The nanobody covers a surface of an actinomycete thioredoxin-dependent peroxiredoxin where acidic side chains and arginines, carried on loops and helices, lie beside a hydrophobic patch.

Target: MLDPGARLPAFALPDQDGTLVSSTSLAGHWALLWWYPRAGSPGCTIEGQELRDRAEQFRAAGCLIVGLSFDTPEENRAWAEEQGFEFPLLSDVDHSVGRLFGVERAPDDQYAAFPLRVSYLVDPAGVVRRTYAVAGVQDHAVSVLSTLTGLRSP

Starting nanobody: QVQLQESGGGLVQPGGSLRLSCSASGSTFGIVVMGWYRQALGKQRELVANINRVGLPYYIDSVKGRFTISRDNAKNMVYLQMNSLKPEDTAVYFCNAREREGPLFGPRIHYWGQGTQVTVSS

This is the structural model for those sequences.
């Protein structure tokens, strides 16, 4: 996992709409980069729903929500349509970006085909300000918003 | 602005077919998804099918295998081929286009057509 103080890795990945979203697209904004193990799983769906339901609070705080996984654009698209997710879901099908973010699992892990459930809060300069090894999927969005409010205060 | 115009609705017998067409005009460069919603009398408008810029379709379960969506990006056209029509498919069908707004990745802007009536009745 990337530590706080690390710079955002360079990447460019397609979202569920077929749009290429790059690391440079995030410049000038706070961003929550949300790595999820698998589109459509129950835990990922709870986490995504919590983010969806608070999307206006994230926007008011100047923070983008960007999902990332090893799922195909087709899989992410079906999930986004079913759940009403409007934030981009990026497809890292060859795992190369997940490697840069340190979210690959050990090769002998029974879930080695899926990334770790890790979120990064990134500032407008592209610096990681918080790293989350997410355990409480239902509480994650609220926790990030609370942290974001403290970091943006004068 | 984007303007959408539908055509191809009508009356058809159960088991029949119709082909809907939708053209988009105006500032269409930002459109990332085009598709169709329907609204039956007394029901909420529901998604039927849509297709993104690279030709990836999505269908609701009730129309899979019967409906086929396609897109001609050069002409800004989307088509819905509706086969094996059932009385339950009776609705006003609305063309929809989605535009992704700006670098903030906020809510998509939706554009709607006027709607075209599809009636499946013996």
């Amino acid at each position: 996992m990337l530590d706080p103080g690390a710079r955002l890795p360079a990447f460019a990945l397609p979202d569920q709409d077929g749009t290429l979203v790059s690391s440079t697209s995030l410049a000038g904004h706070w961003a929550l980069l949300w790595w999820y193990p698998r589109a459509g799983s129950p835990g990922c769906t709870i986490e995504g729903q919590e983010l969806r339901d608070r999307a206006e609070q994230f926007r008011a705080a100047g923070c983008l929500i960007v999902g990332l996984s090893f799922d195909t654009p087709e899989e992410n698209r079906a999930w986004a349509e079913e759940q009403g997710f409007e934030f981009p879901l990026l497809s890292d099908v060859d795992h190369s970006v997940g490697r840069l973010f340190g979210v690959e699992r050990a090769p002998d892990d029974q879930y080695a085909a899926f990334p770790l459930r890790v979120s990064y809060l990134v500032d407008p300069a592209g610096v990681v300000r918080r790293t989350y090894a997410v355990a409480g999927v239902q509480d994650h969005a609220v926790s990030v918003l609370s942290t974001l409010t403290g970091l943006r205060s004068p | 602005q984007v303007q959408l115009q539908e055509s191809g609705g009508g009356l058809v017998q159960p088991g029949g077919s119709l082909r809907l067409s939708c053209s988009a005009s105006g500032s269409t460069f930002g459109i990332v998804v085009m598709g169709w919603y329907r609204q039956a009398l007394g029901k909420q408008r529901e998604l039927v099918a849509n297709i993104n810029r690279v030709g990836l379709p999505y269908y609701i379960d009730s129309v899979k295998g019967r409906f086929t969506i396609s897109r001609d990006n050069a002409k800004n056209m989307v088509y819905l081929q509706m086969n094996s029509l059932k009385p339950e498919d009776t609705a006003v069908y609305f063309c929809n286009a989605r535009e992704r707004e700006g670098p903030l990745f906020g809510p998509r802007i939706h554009y709607w057509g006027q709607g075209t009536q599809v009636t499946v009745s013996s």

Nothing here has been assayed; structures and binding effects alike are model predictions. Numbering is sequential along each chain and follows no antibody scheme. Each mutant is compared with the parent sequence, the best design up to that point.

P107R replaces a CDR3 proline resting against target Arg59. The predicted interaction gains strength, and the mutant becomes the parent sequence. Arg107 itself faces a like charge in Arg59, so the benefit may be indirect: binder Glu101 now pairs with Arg59, and binder Phe105 reaches target His29.

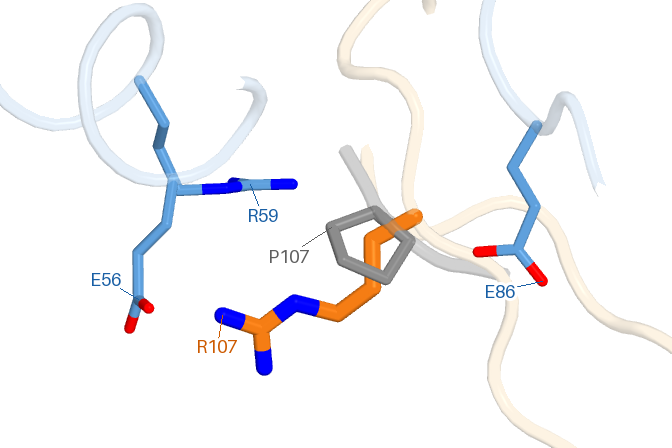
P107R near target Glu56, Arg59 and Glu86, with the old side chain gray, the new orange and target residues blue. These views use one predicted model apiece and draw its polar contacts as dashes; the text follows the consensus of the predictions, so the two can differ.

G106Y replaces a CDR3 glycine that grazes target Glu86 and Phe87. Introducing it decreases predicted affinity. The ring gains contacts with target Arg59, Cys63 and Leu64, but binder Arg100 loses its salt bridge to target Asp17, which may outweigh them.

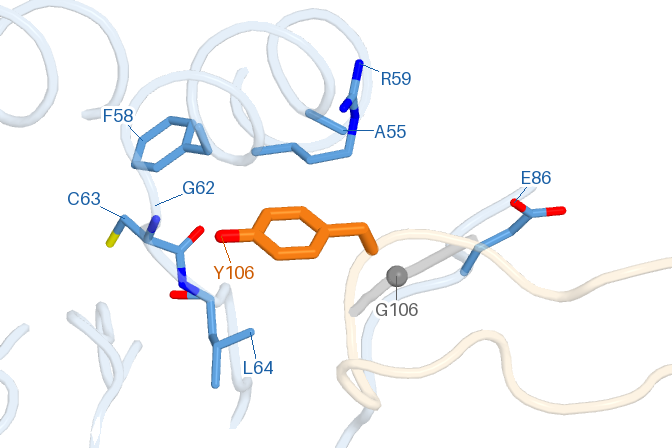
G106Y with target Arg59, Cys63 and Leu64.

V32P/R53I/E101G alters a CDR1 valine lying on target Asp17, a CDR2 arginine skirting it, and the CDR3 partner of target Arg59. The predicted change in binding is a large decrease. Pro32 makes only glancing contact and the other two nothing lasting, while binder Asn52 releases target Gln16 and Asp17. Any of these losses could contribute.

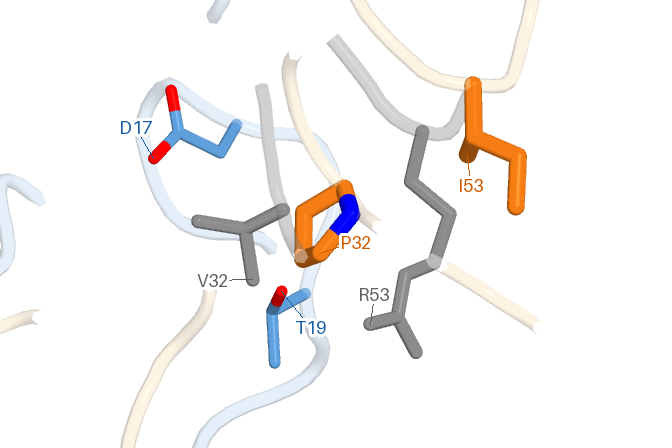
V32P and R53I with target Asp17 and Thr19.

Y58E removes a CDR2 ring that covers target Ala78 and Glu81. Binding is predicted to worsen greatly. The mutant cannot be placed reliably, though repulsion from Glu81 and lost packing are plausible causes.

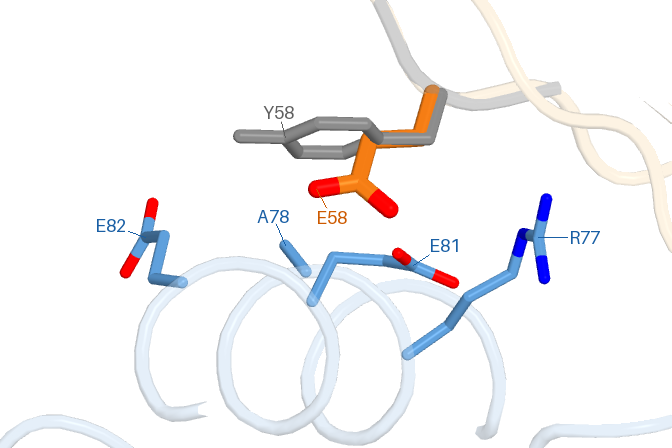
Y58E laid onto the parent pose, with target Ala78 and Glu81.

Y58I/L104P/R107Y changes the same tyrosine, a CDR3 leucine on target Val21, Ser25, Leu26 and Leu64, and the arginine near target Arg59. The modelled interaction loses much of its strength. Tyr107 lies against target Arg59 and Glu86, but Ile58 misses Glu81 and Pro104 meets only target His29 and Leu64, suggesting poorer packing.

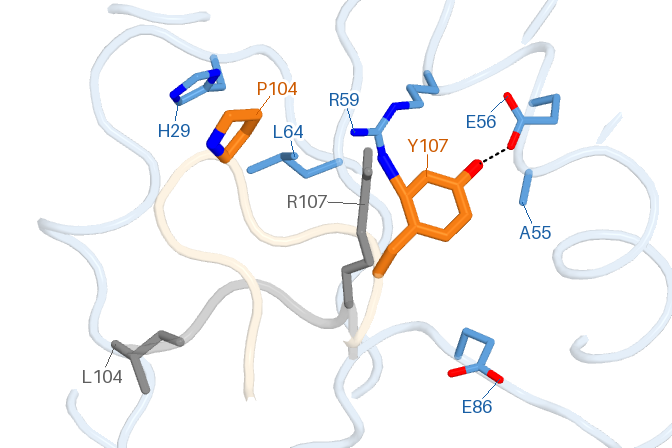
L104P and R107Y with target His29, Arg59 and Leu64, the old binder laid onto the new pose.

N52D/L56M/L104V changes that leucine and two CDR2 residues: Asn52, hydrogen-bonded to the target Gln16 backbone, and Leu56, touching target Pro73 and Arg77. These mutations sharply decrease predicted affinity. Asp52 forms a salt bridge with Arg77 and Met56 adds target Glu74, apparently too little to offset the lost Gln16 bond and the shorter reach of Val104.

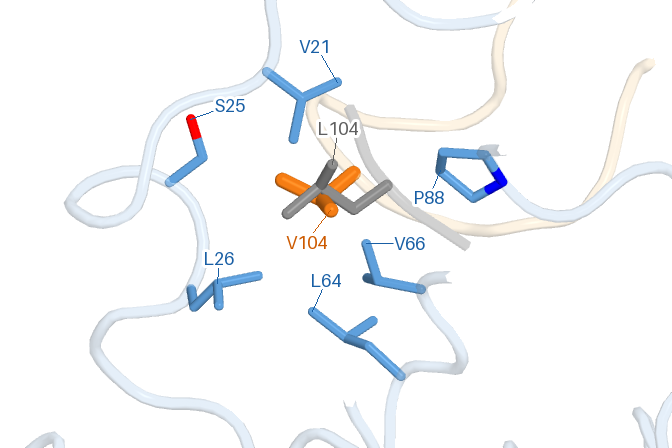
L104V with target Val21, Ser25, Leu26 and Leu64.

R53I/G106Y/R108Y alters two residues with marginal contacts and a CDR3 arginine bonded to target Asp17 and Glu86. The computed change in binding is an increase, and all three are carried forward. Ile53 meets target Gly18, Tyr106 covers target Arg59 and Leu64, and Tyr108 packs and hydrogen-bonds with Asp17 and Glu86. Since G106Y alone is unfavorable, its effect may depend on the accompanying mutations.

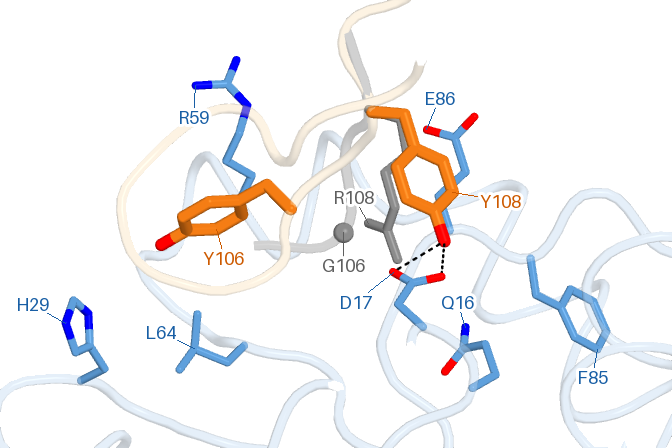
R108Y and G106Y with target Asp17, Arg59, Leu64 and Glu86.

V32S/R100H/L104N replaces the valine on target Asp17, a CDR3 arginine paired with Asp17, and the leucine now on target His29 and Leu64. Predicted binding is far worse. His100 keeps a bond to the target Glu86 backbone, Asn104 bonds to His29, and Ser32 scarcely makes contact. Losing the Arg100 salt bridge and nonpolar packing probably matters.

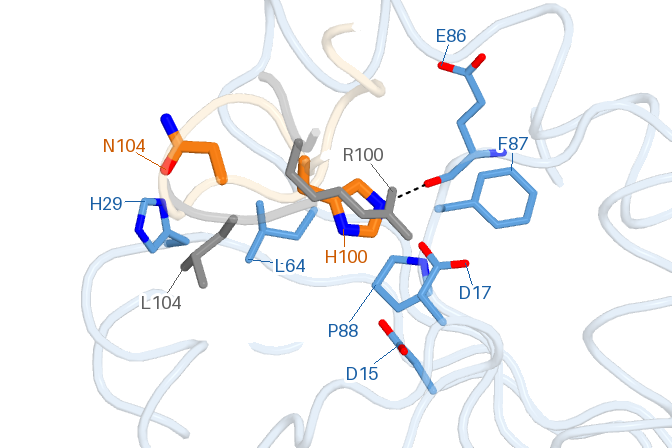
R100H and L104N with target Asp17, His29, Leu64 and Glu86.

I51E/R107Q/Y108E changes a CDR2 isoleucine brushing target Arg77, an arginine now paired with target Glu56, and the tyrosine on target Asp17 and Glu86. The predicted interaction is much weaker than that of the parent sequence. Glu51 stays peripheral and Gln107 touches target Arg59, while Glu108 sits beside Asp17 and Glu86, which likely repel it.

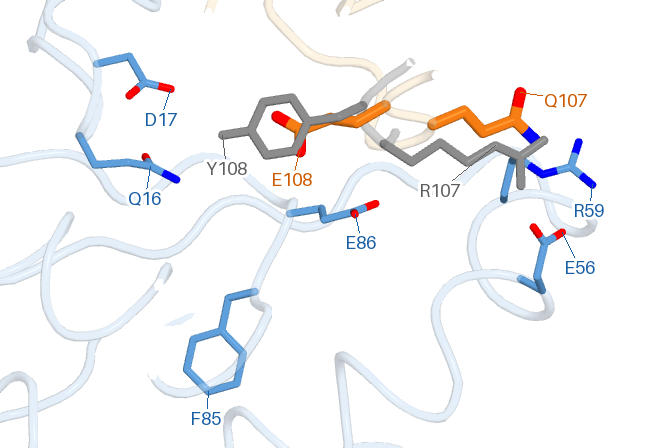
Y108E and R107Q with target Asp17, Glu56, Arg59 and Glu86.

N52K/L56H/L104H replaces the asparagine on target Gln16, Asp17 and Arg77, and the leucines near target Pro73 and Leu64. Introducing them greatly lowers expected affinity. No dependable pose emerges, so contacts cannot explain the result, although a lysine beside Arg77 could be repelled.

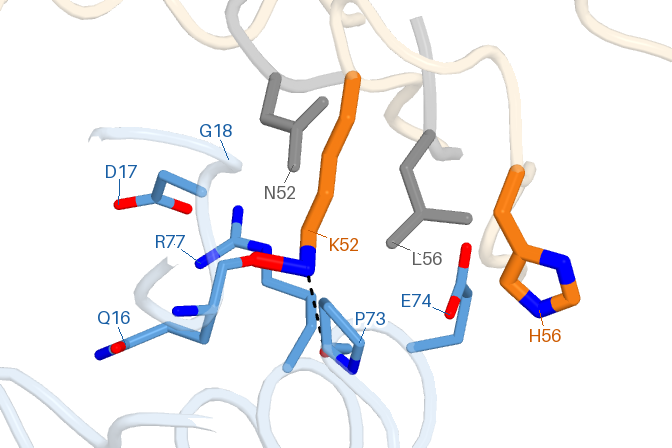
N52K and L56H with target Gln16, Pro73 and Arg77.

F105Y/Y106R/Y108I alters three CDR3 rings: one on target Val21 and Pro88, one on Arg59 and Leu64, and one on Asp17 and Glu86. The modelled change is a large drop in binding. Tyr105 bonds to target Asp15, but Arg106 hardly engages and Ile108 loses Asp17, pointing to lost aromatic contacts.

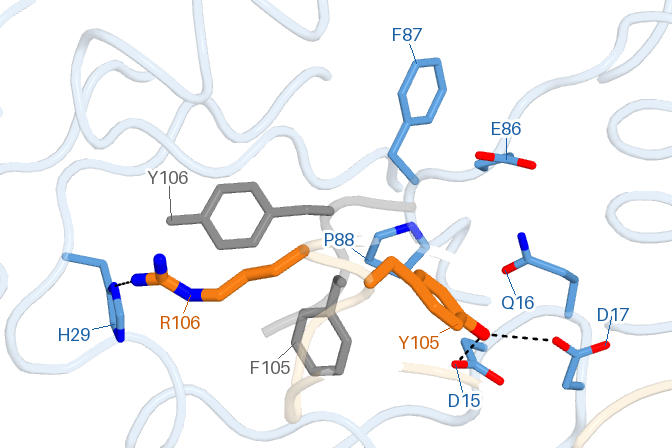
F105Y and Y106R with target Asp15, His29 and Pro88.

L104I/R107P/H110Y changes the leucine on target His29 and Leu64, the arginine near target Glu56 and Arg59, and a CDR3 histidine just reaching target Glu86. Predicted binding improves, making this the parent sequence. Ile104 fits against target Ser25, Leu26 and Leu64, Pro107 returns to Arg59, and Tyr110 hydrogen-bonds to Glu86. Binder Tyr106 also bonds to the target Ile65 backbone, suggesting a better-seated loop, though no single mutation can be credited.

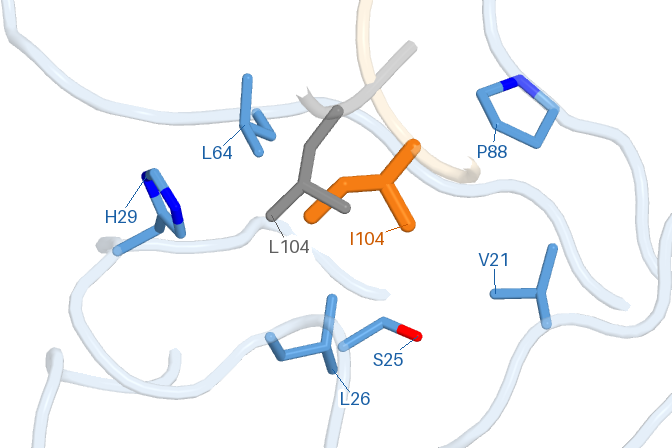
L104I with target Ser25, Leu26 and Leu64.

V33I enlarges a CDR1 valine at the fringe of target Asp17 and Arg77. The predicted interaction keeps about the same strength, and the mutation is not retained. Ile33 now leans on Asp17, a contact that seems to add little.

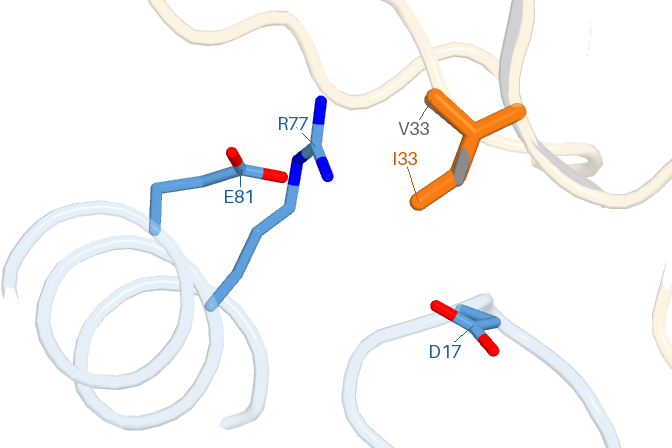
V33I with target Asp17, Arg77 and Glu81.

V54I/R98Y/Y110L replaces a CDR2 valine on target Gly18, a CDR3 arginine paired with target Glu81, and the tyrosine bonded to target Glu86. Together they decrease computed affinity steeply. Ile54 retains its contact, so likelier causes are Tyr98, which trades the salt bridge for a hydrogen bond, and Leu110, which disengages.

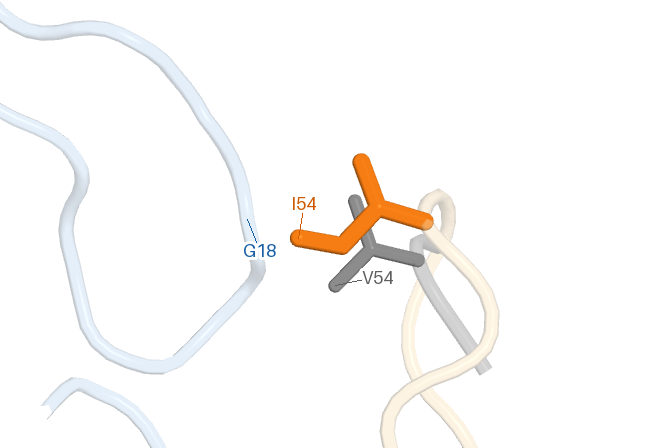
V54I with target Gly18.

I53L/Y106P/Y108P changes the isoleucine on target Asp17 and Gly18, the tyrosine nestled around target Leu64 and Ile65, and the tyrosine bonded to Asp17. The predicted change is a large loss of binding. Leu53 and Pro106 largely lose contact, and Pro108 touches only target Glu86. The prolines remove both aromatic rings and may also distort the loop.

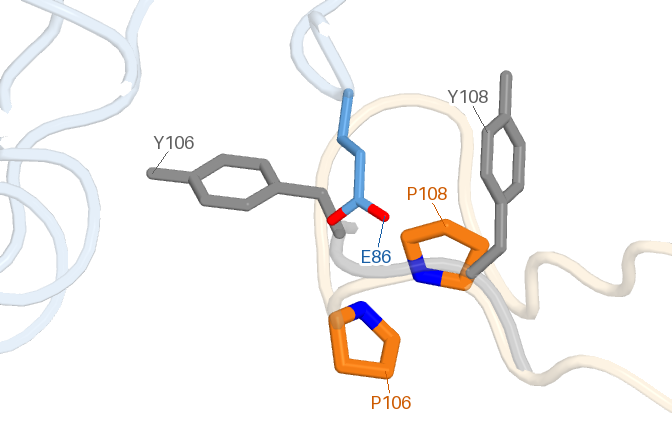
Y106P and Y108P with target Glu86, the old binder laid onto the new pose.

R98Y/F105Y/Y106F alters the arginine paired with target Glu81, the ring on target His29 and Leu64, and the tyrosine bonded to target Ile65. Modelled binding worsens greatly. Tyr98 and Tyr105 hydrogen-bond to Glu81 and His29 respectively, and Phe106 keeps most of its packing. The missing salt bridge and Ile65 bond are plausible causes.

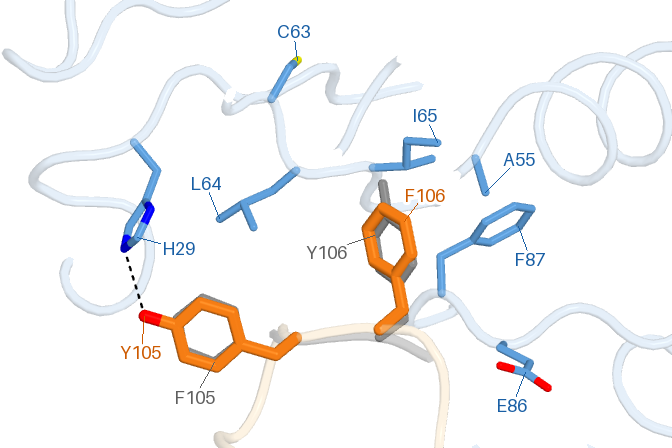
Y106F and F105Y with target His29, Leu64 and Ile65.

I53G strips the side chain from a residue that touches target Gly18 and bonds backbone to backbone with target Asp17. It leaves predicted affinity about unchanged and is not kept. Both contacts fade, implying that they contribute little.

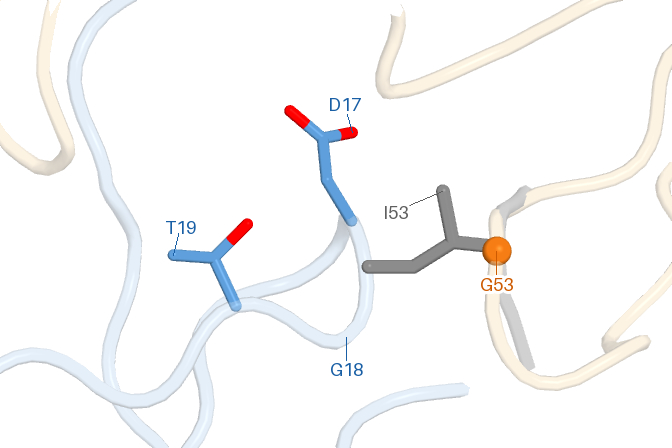
I53G with target Asp17, Gly18 and Thr19.

I104F/Y106P/Y108R replaces the isoleucine on target Ser25, Leu26 and Leu64 and the tyrosines bonded to target Ile65 and Asp17. The computed change in binding is a large decrease. Phe104 spreads further across the hydrophobic patch and Arg108 pairs with Asp17, but Pro106 retains only target Glu86, so the loss of Tyr106 may dominate.

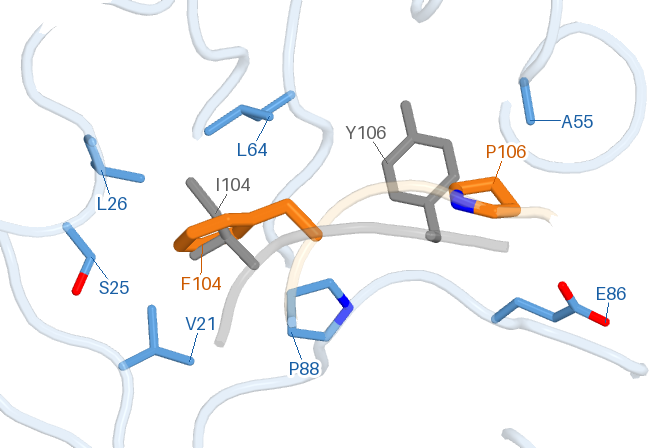
I104F and Y106P with target Val21, Leu26, Leu64 and Glu86.

The best design carries R53I/L104I/G106Y/R108Y/H110Y. It is predicted to bind far better than the starting nanobody, with a confidently modelled interface.

Final nanobody: QVQLQESGGGLVQPGGSLRLSCSASGSTFGIVVMGWYRQALGKQRELVANINIVGLPYYIDSVKGRFTISRDNAKNMVYLQMNSLKPEDTAVYFCNAREREGPIFYPYIYYWGQGTQVTVSS

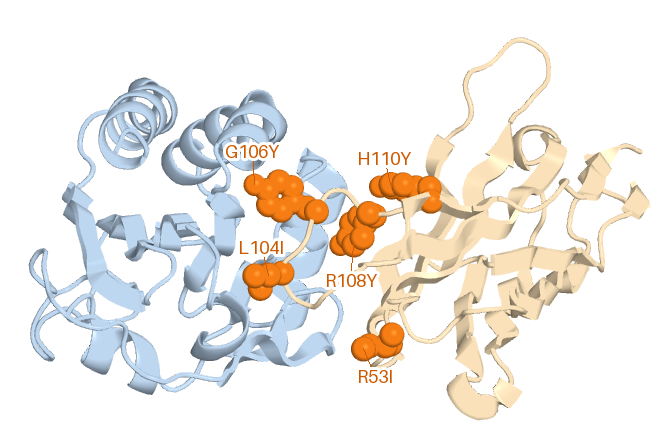
The final complex, with the target pale blue, the binder pale orange and side chains that differ from the start as orange spheres.

The predictions favor a binder that meets the target's acidic residues with arginines and tyrosines: Arg98 and Tyr58 at target Glu81, Arg100 and Tyr108 at target Asp17, and Tyr108 and Tyr110 at target Glu86. Around target Leu64 they favor isoleucine or leucine at binder position 104, phenylalanine at 105 and, given suitable neighbors, tyrosine at 106. Binder Asn50, Asn52 and Leu56 hold target Arg77, and binder Val32 covers Asp17. There is more latitude at binder positions 33 and 53, and either proline or arginine can serve at 107.

They disfavor glutamate beside the target's acids, at binder position 58 and probably 108, along with polar residues at 104, proline at 106, and replacement of Asn52, Arg98 or Arg100. Most of these preferences come from combined mutations, so their assignment to single positions remains an inference.